# Mutating a minibinder against an MchS3 family protein

The starting design is a 64-residue minibinder of helices and strands, and the modelling cannot place it on its target with confidence. That target is an MchS3 family protein from Erwiniaceae, possibly just one domain of it.

Target sequence: MIRVALLLLVTSSSAHAMSLEEDLEKVTYFSWGNDGFIAQQSEGKRLYEKILSSEKSENLFLKIINSASATNESKLYAACGLSIINKNRIDEFVMARGFVTVLQGDILRKENFAGRIAKIKEKGCEG

Starting design: ENELYRYSRYASVDPDGTIRFRFDADNPEDRAVYRAVLELAARRLPQSPDPSRPYVLEPEEPAQ

In silico complex, binder last:
Amino acid sequence: MIRVALLLLVTSSSAHAMSLEEDLEKVTYFSWGNDGFIAQQSEGKRLYEKILSSEKSENLFLKIINSASATNESKLYAACGLSIINKNRIDEFVMARGFVTVLQGDILRKENFAGRIAKIKEKGCEG
Amino acid sequence: ENELYRYSRYASVDPDGTIRFRFDADNPEDRAVYRAVLELAARRLPQSPDPSRPYVLEPEEPAQ
């Protein structure tokens, strides 16, 4: 039997810009300050700030929280945003499981995801 | 070349799995590789916090 794997007709926009939330969903570590070797703002924090300044910020952060493809680290950024905009929505993390990779200074470590969410709920992300 | 070797040169792993980076801010070569090493380390951190477990999966298959 011959495989029938033909080219699918896909209408793609070659000029389609990636959305800010789609880019943020892919980050692999959480960094809040100017951490790391060069003391530079992380890509995740940069994207977070752009989303936070958006008129749709609450909806975009909620999209990240509910995304099956979003990293746990990106959901920390979303919780940070919700802690400013609408703190009650952080309660949706009640079932947070697993770990998050966190950069602070020049130290990279795994932290408990639910534990970090609890800290954000209590103190925000300035800590 | 082994990506893990480059990682080990710029970082140490504590017994609890924490990674401490060692980059020289005055060295242009260190500045050039920093982001790549950080991204590799973030993907390679063990998913288990137990340091006796095998560390993370290989980041990529060898080039053909």
């Amino acid at each position: 039997m011959i495989r029938v794997a033909l080219l699918l007709l896909v209408t793609s926009s070659s000029a389609h810009a990636m959305s800010l939330e789609e880019d943020l969903e892919k980050v692999t570590y959480f960094s809040w300050g100017n951490d790391g070797f060069i003391a530079q703002q992380s890509e995740g924090k940069r994207l977070y700030e752009k989303i936070l300044s958006s008129e749709k910020s609450e909806n975009l952060f909620l999209k990240i929280i509910n995304s099956a493809s979003a990293t746990n680290e990106s959901k920390l950024y979303a919780a940070c945003g919700l802690s400013i905009i609408n703190k009650n929505r952080i309660d949706e993390f009640v079932m947070a499981r697993g770990f998050v990779t966190v950069l602070q200074g020049d130290i990279l470590r795994k932290e408990n995801f639910a534990g970090r969410i609890a800290k954000i709920k209590e103190k925000g992300c300035e800590g | 070349e082994n990506e893990l070797y480059r990682y080990s040169r710029y970082a140490s792993v504590d017994p609890d799995g924490t990674i401490r980076f060692r980059f020289d801010a005055d060295n242009p070569e260190d500045r050039a590789v920093y982001r790549a090493v950080l991204e590799l380390a973030a993907r390679r951190l063990p998913q288990s916090p137990d340091p006796s477990r095998p560390y993370v999966l290989e980041p990529e298959e060898p080039a053909q």

Every structure and binding verdict here comes from computation rather than experiment. Each design is made from, and compared with, the best so far, called the parent sequence. Residues belong to the binder unless marked as the target's.

## Design 1: F23A

Problem. F23, on the second strand, has no established contacts. What is the predicted effect of F23A on binding?

Solution. Decline. The pose stays uncertain, so contacts offer no explanation. Removing an aromatic ring may weaken the binder's own packing.

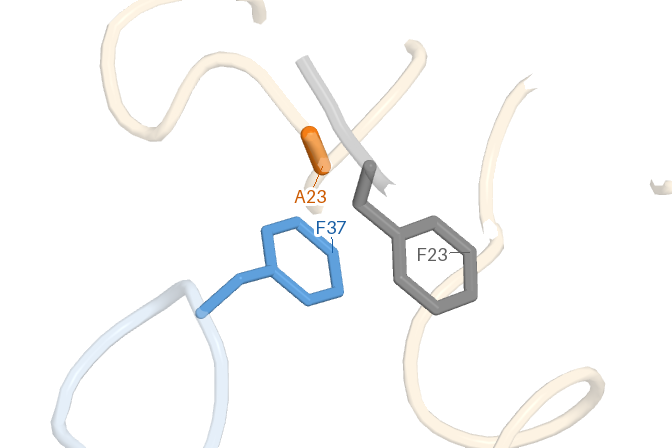
F23A near target F37, with the old side chain gray, the new one orange and target residues blue. The close-ups each come from a single predicted structure, whose polar contacts are dashed; only those that persist from model to model count as bonds in the text.

## Design 2: D30I

Problem. D30 lies in the second helix, with no known partner. Is predicted binding lost with D30I?

Solution. Yes, it declines. Trading an acid for a branched hydrocarbon yields no settled pose, and the cause is unclear.

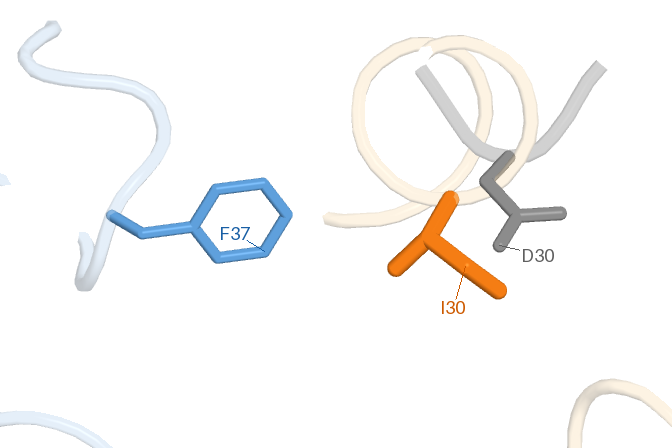
D30I near target F37.

## Design 3: D24E+A25L

Problem. These loop residues also lack established contacts. What is the expected affinity change for D24E+A25L?

Solution. None to speak of. Lengthening both side chains leaves the binder's placement unresolved.

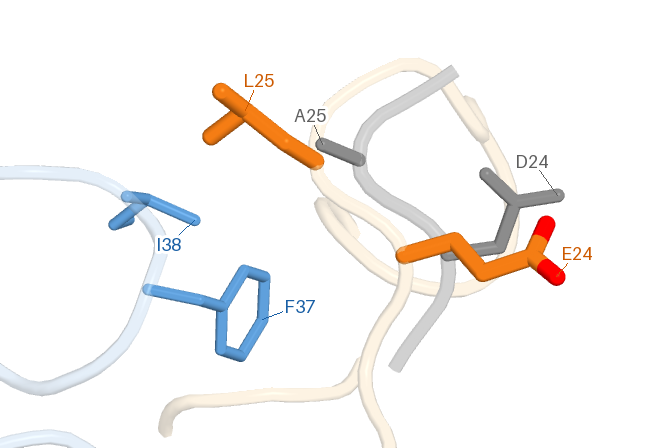
D24E+A25L near target F37 and I38.

## Design 4: F21M+L38K

Problem. F21 is on the second strand and L38 on the second helix, neither with known partners. Should F21M+L38K be considered a predicted downgrade?

Solution. Yes, a downgrade, again without a reliable pose. Losing the ring or charging a hydrophobic position could each be responsible.

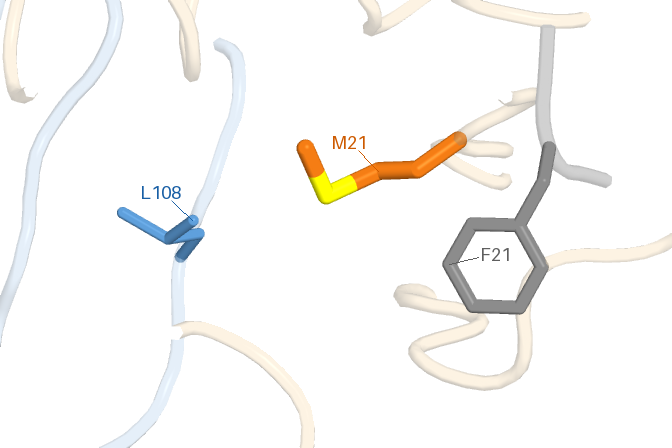
F21M near target L108, with the parent overlaid on the new pose.

## Design 5: I19V

Problem. I19, on the second strand, has no established contacts. What effect on binding is predicted for I19V?

Solution. None. V19 makes a backbone-to-backbone hydrogen bond with target L108, but this brings no clear advantage, and the starting design remains the parent sequence.

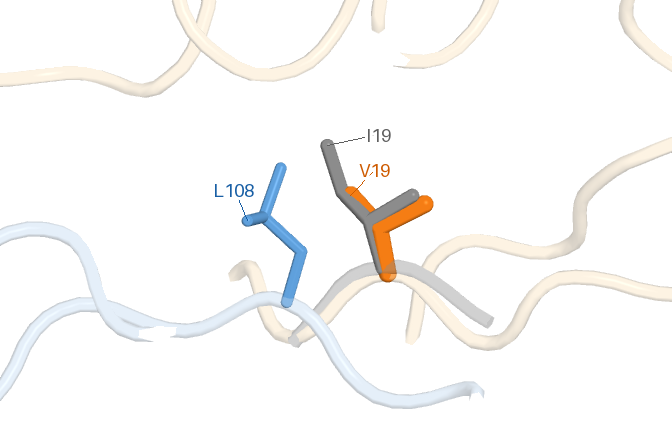
I19V beside target L108.

## Design 6: A42D

Problem. A42 sits in the second helix, with no known partner. Is predicted binding lost with A42D?

Solution. Yes, it declines. No dependable pose emerges to explain why, though aspartate generally suits a helix less well than alanine.

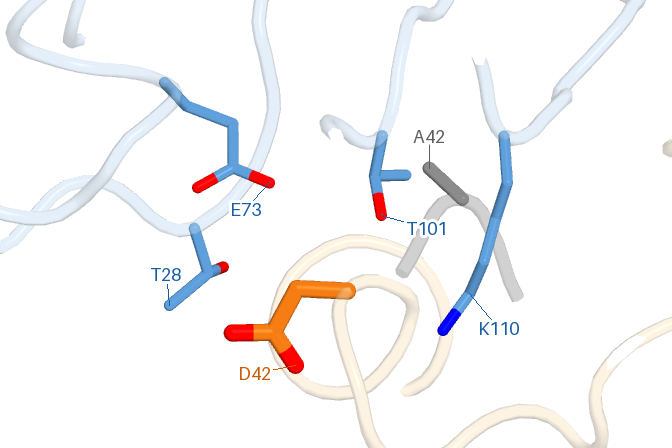
A42D near target T28, E73, T101 and K110, with the parent overlaid on the new pose.

## Design 7: P46E

Problem. P46, in the second helix, has no established contacts. What is the expected affinity change for P46E?

Solution. An increase, and P46E joins the parent sequence. E46 lies near target E73, a pairing of like charges that cannot explain the gain. Replacing proline, which has no backbone NH to donate, may steady the helix.

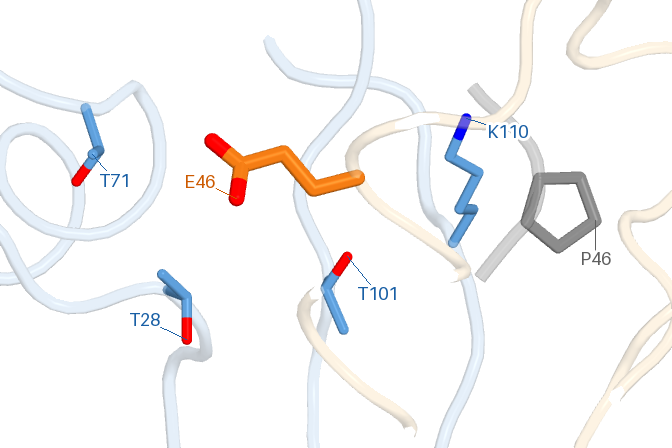
P46E near target T28, T71, T101 and K110, with the parent overlaid on the new pose.

## Design 8: A42T+E60K

Problem. A42 now rests against target T28 and Y29, while E60, in a loop, has no lasting contact. Is A42T+E60K a predicted downgrade?

Solution. No, a large upgrade, and both mutations are carried forward. T42 packs against target T28, K60 finds no regular partner, and D50 gains contact with target F99. Threonine may fill its site better, or the charge reversal may help from a distance; this design cannot separate them.

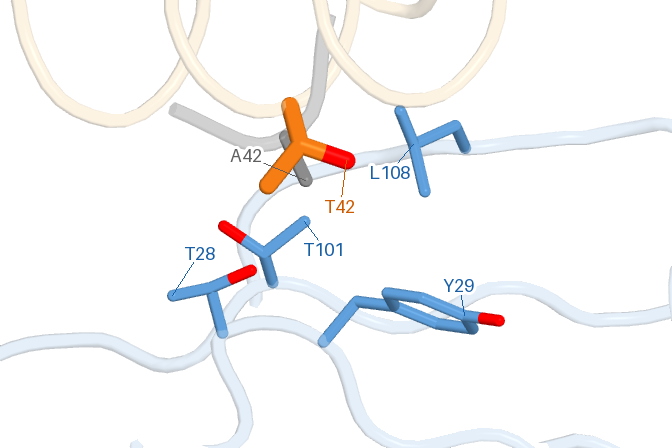
A42T among target T28, Y29, T101 and L108.

## Design 9: T42A+K60A

Problem. T42 leans on target T28, and K60 has no steady partner. What is the predicted binding consequence of T42A+K60A?

Solution. Decline, and a steep one. A42 only grazes target T28, T101 and L108, and A60 makes no lasting contact. A25 loses target I38, and D50 loses target F99. Poorer filling at position 42 is the likelier cause, although both positions change.

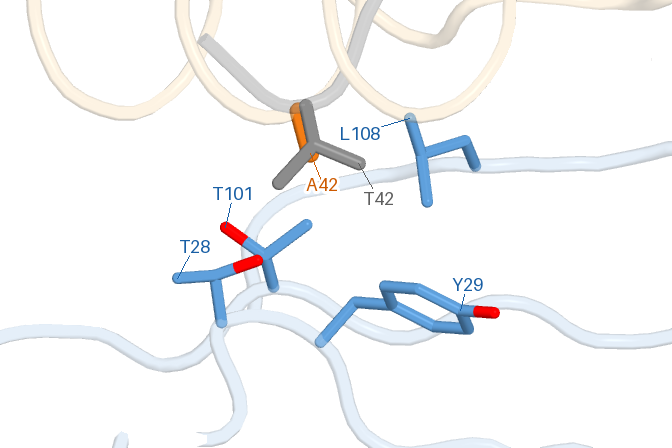
T42A among target T28, Y29, T101 and L108.

## Design 10: L45F+S48H

Problem. Helical L45 packs against target L108 and R109. Both it and the loop residue S48 make backbone hydrogen bonds to target K110. Is predicted binding lost with L45F+S48H?

Solution. Yes, it falls sharply, and the parent sequence stands. F45 touches target T101, L108, R109 and K110, but H48 has no steady contact and both hydrogen bonds vanish. The bulkier pair probably disturbs a close fit that extra packing cannot replace.

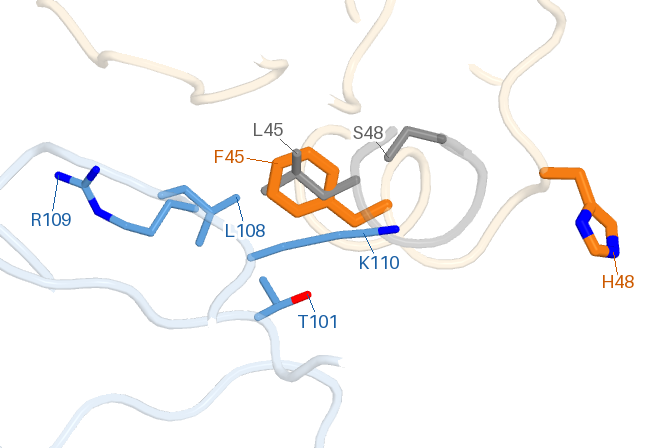
L45F+S48H beside target T101, L108, R109 and K110.

## Design 11: L57N

Problem. L57, on the third strand, makes no consistent target contact. What is the expected affinity change for L57N?

Solution. None to speak of, so L57 stays. N57 is equally unengaged, which probably explains why a polar side chain is tolerated in this pose.

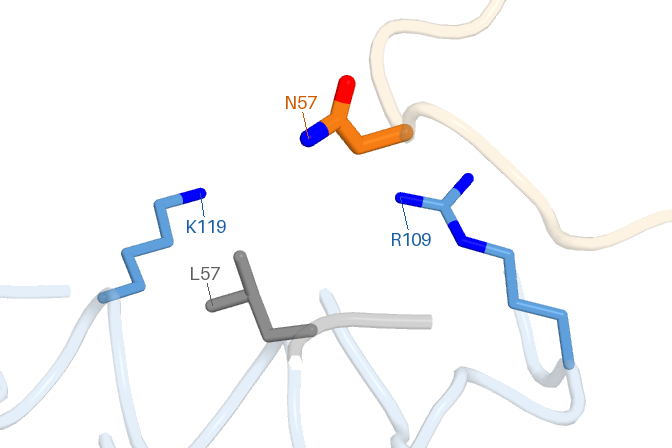
L57N near target R109 and K119, with the parent overlaid on the new pose.

## Design 12: Y34N

Problem. Y34, in the second helix, lies against D35 and I38 in a target loop. Should Y34N count as a predicted downgrade?

Solution. Yes, a downgrade. The pose shifts and N34 touches target F37 instead, while A25 loses target I38 and D50 loses target F99. A small amide probably cannot cover this largely hydrophobic loop as a ring does.

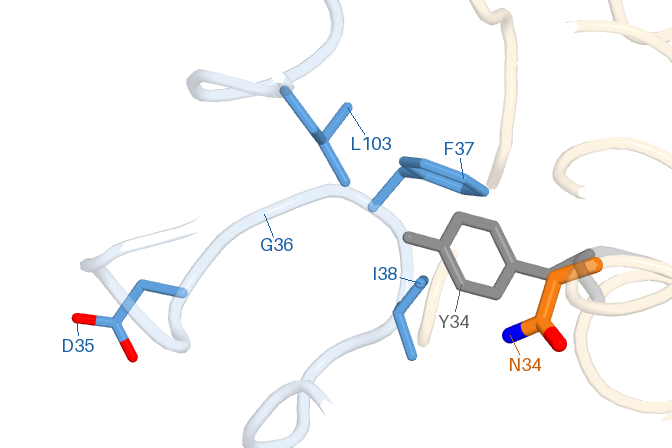
Y34N beside target D35, G36, F37, I38 and L103.

## Design 13: K60Q

Problem. K60 has no regular partner on the target. What effect on binding is predicted for K60Q?

Solution. None, and K60 stays. Q60 is also unengaged, although the pose shifts and A25 loses target I38. The positive charge seems dispensable, which points toward T42 in designs 8 and 9 without proving its role.

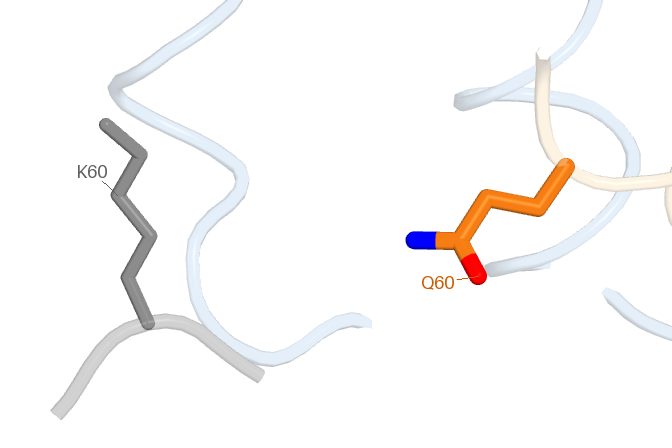
K60Q, with the parent overlaid on the new pose and no target residue close enough to draw.

## Design 14: Y34R+K60R

Problem. Y34 covers target D35 and I38, while K60 remains free. Is predicted binding lost with Y34R+K60R?

Solution. Yes, it declines. R34 touches target F37 and I38 and hydrogen-bonds to the backbone of target F37, but A25 loses target I38. R60 has no steady contact. Since position 60 tolerates glutamine, the missing ring at 34 is the stronger suspect.

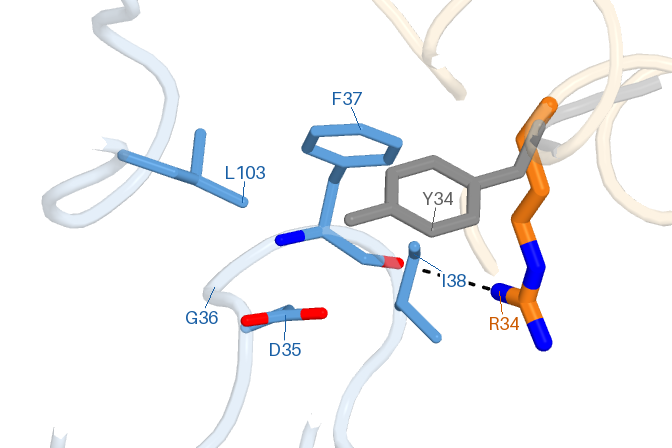
Y34R beside target D35, G36, F37, I38 and L103.

## Design 15: F21R+K60Y

Problem. F21 packs against target L103, D106 and L108 and pairs its backbone with target D106. K60 has no lasting contact. What is the expected affinity change for F21R+K60Y?

Solution. A large decrease, and the binder no longer has a reliable pose. Placing a charge against two target leucines is a plausible cause, though Y60 may contribute.

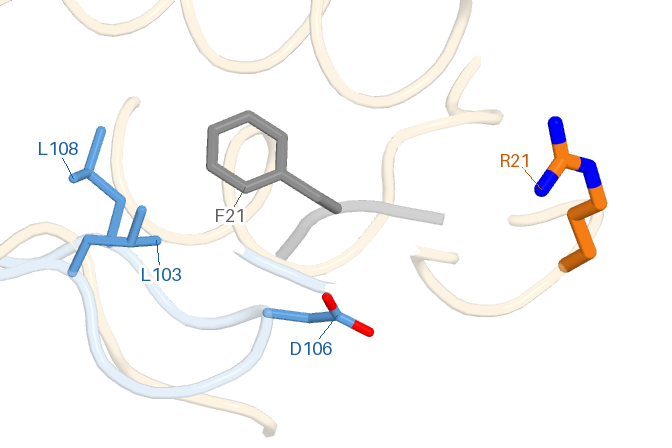
F21R near target L103, D106 and L108, with the variant overlaid on the parent's pose.

## Design 16: P54I

Problem. P54, in the loop before the third strand, has no steady target contact. Is P54I a predicted downgrade?

Solution. No, an upgrade, and P54I enters the parent sequence. The pose shifts, and I54 packs against target I107 and R109. Y55 and L57 form backbone hydrogen bonds with target L108 and D106, respectively, though E58 comes near the like-charged target D106. Meanwhile T18, I19 and R20 let go of target R109, L108 and I107.

The third strand thus appears to replace the second along the target's strand edge. Isoleucine probably helps by favoring an extended backbone and supplying a hydrophobic contact.

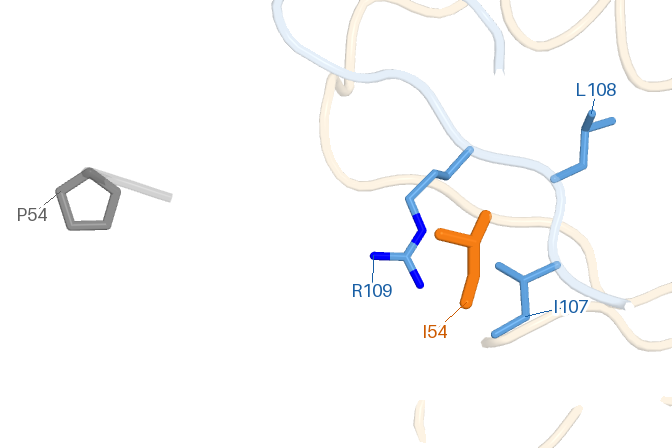
P54I beside target I107, L108 and R109, with the parent overlaid on the new pose.

## Design 17: Y34R

Problem. In the current pose, Y34 rests on target F37 and I38. What is the predicted binding consequence of Y34R alone?

Solution. Decline, by a wide margin. R34 keeps only target I38. The pose shifts and T18, I19 and R20 regain their earlier contacts, while I54 loses target I107, L38 loses target L103, and R31 loses its hydrogen bond to the backbone of target I38. As with asparagine, the result suggests that the ring helps seat the helix.

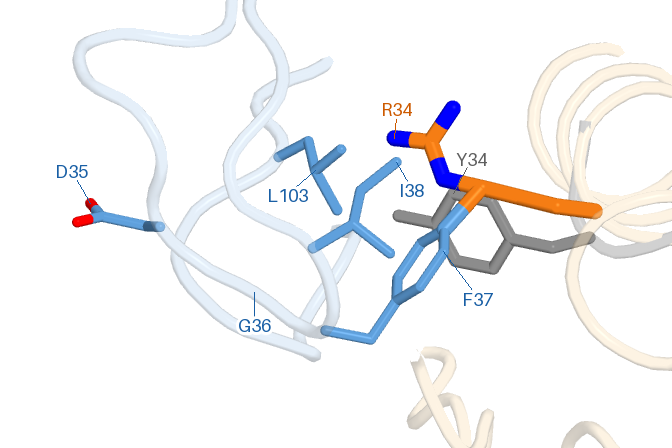
Y34R beside target D35, G36, F37, I38 and L103.

## Design 18: E39L

Problem. E39, in the second helix, makes no consistent target contact. Is predicted binding lost with E39L?

Solution. No, it is preserved, but without a clear gain E39 stays. L39 just brushes target T28, and R31 trades its hydrogen bond to target I38 for packing against target F37. Position 39 seems too peripheral for a hydrophobic side chain to add much.

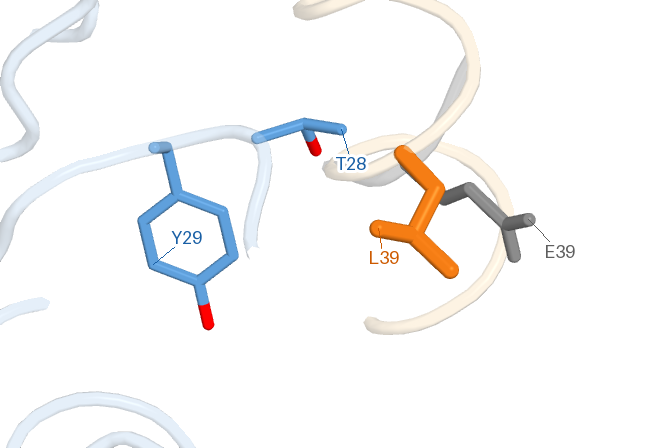
E39L near target T28 and Y29.

## Design 19: A25V+L57Y

Problem. A25 touches target F37, and the backbone of L57 pairs with target D106. What is the expected affinity change for A25V+L57Y?

Solution. A decrease. V25 reaches target F37 and I38, while Y57 gives up the pairing and lies against target K119. The pose shifts: I19, R20 and F21 engage target L108, I107 and F37, while R31, L38 and I54 lose their packing against target I38, L103 and I107. The added bulk may disfavor third-strand pairing, but neither mutation is tested alone.

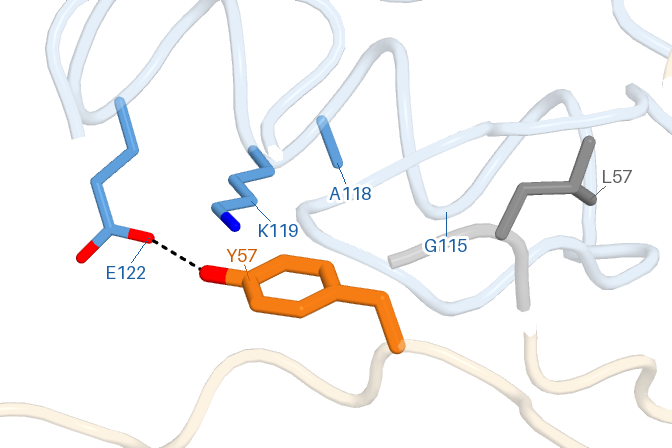
L57Y near target G115, A118, K119 and E122, with the parent overlaid on the new pose.

## The final design: A42T+P46E+P54I+E60K

Design 16 is the best overall. It has a confidently modelled interface and is predicted to bind far better than the starting design.

Final sequence: ENELYRYSRYASVDPDGTIRFRFDADNPEDRAVYRAVLELATRRLEQSPDPSRIYVLEPKEPAQ

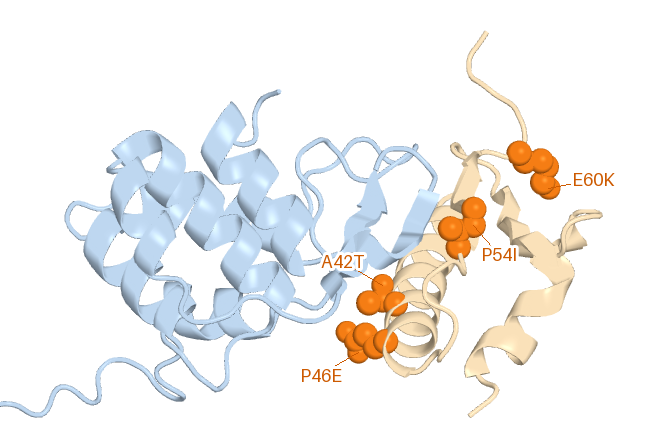
The final complex, with the target pale blue, the binder pale orange and side chains that differ from the start as orange spheres.

## What this target wants from a binder

The predictions favor a strand running along target D106 to K110. Y55 and L57 supply backbone hydrogen bonds, with hydrophobic I54 against target I107 and R109 and V56 against target D106. L45 and S48 secure target K110 through backbone hydrogen bonds, and P51 covers target F99.

They also favor a closely fitting helix. Position 38 offers leucine to target Y29, L103 and L108. Position 42 appears to suit a small, branched, neutral side chain such as threonine against target T28 and T101. Position 46 does better with glutamate than proline.

The target's F37 and I38 loop favors an aromatic ring at position 34, where tyrosine beats both asparagine and arginine. F23, A25 and P59 also pack against target F37, while R31 and R35 lie against target I38 and hydrogen-bond to its backbone and to target Q40, respectively.

The predictions argue against polar replacements for Y34, alanine at 23, isoleucine at 30 and aspartate at 42. From paired mutations, they more tentatively discourage charges at 21 and 38 and extra bulk at 45 and 48 or at 25 and 57. Positions 39 and 60 appear more forgiving.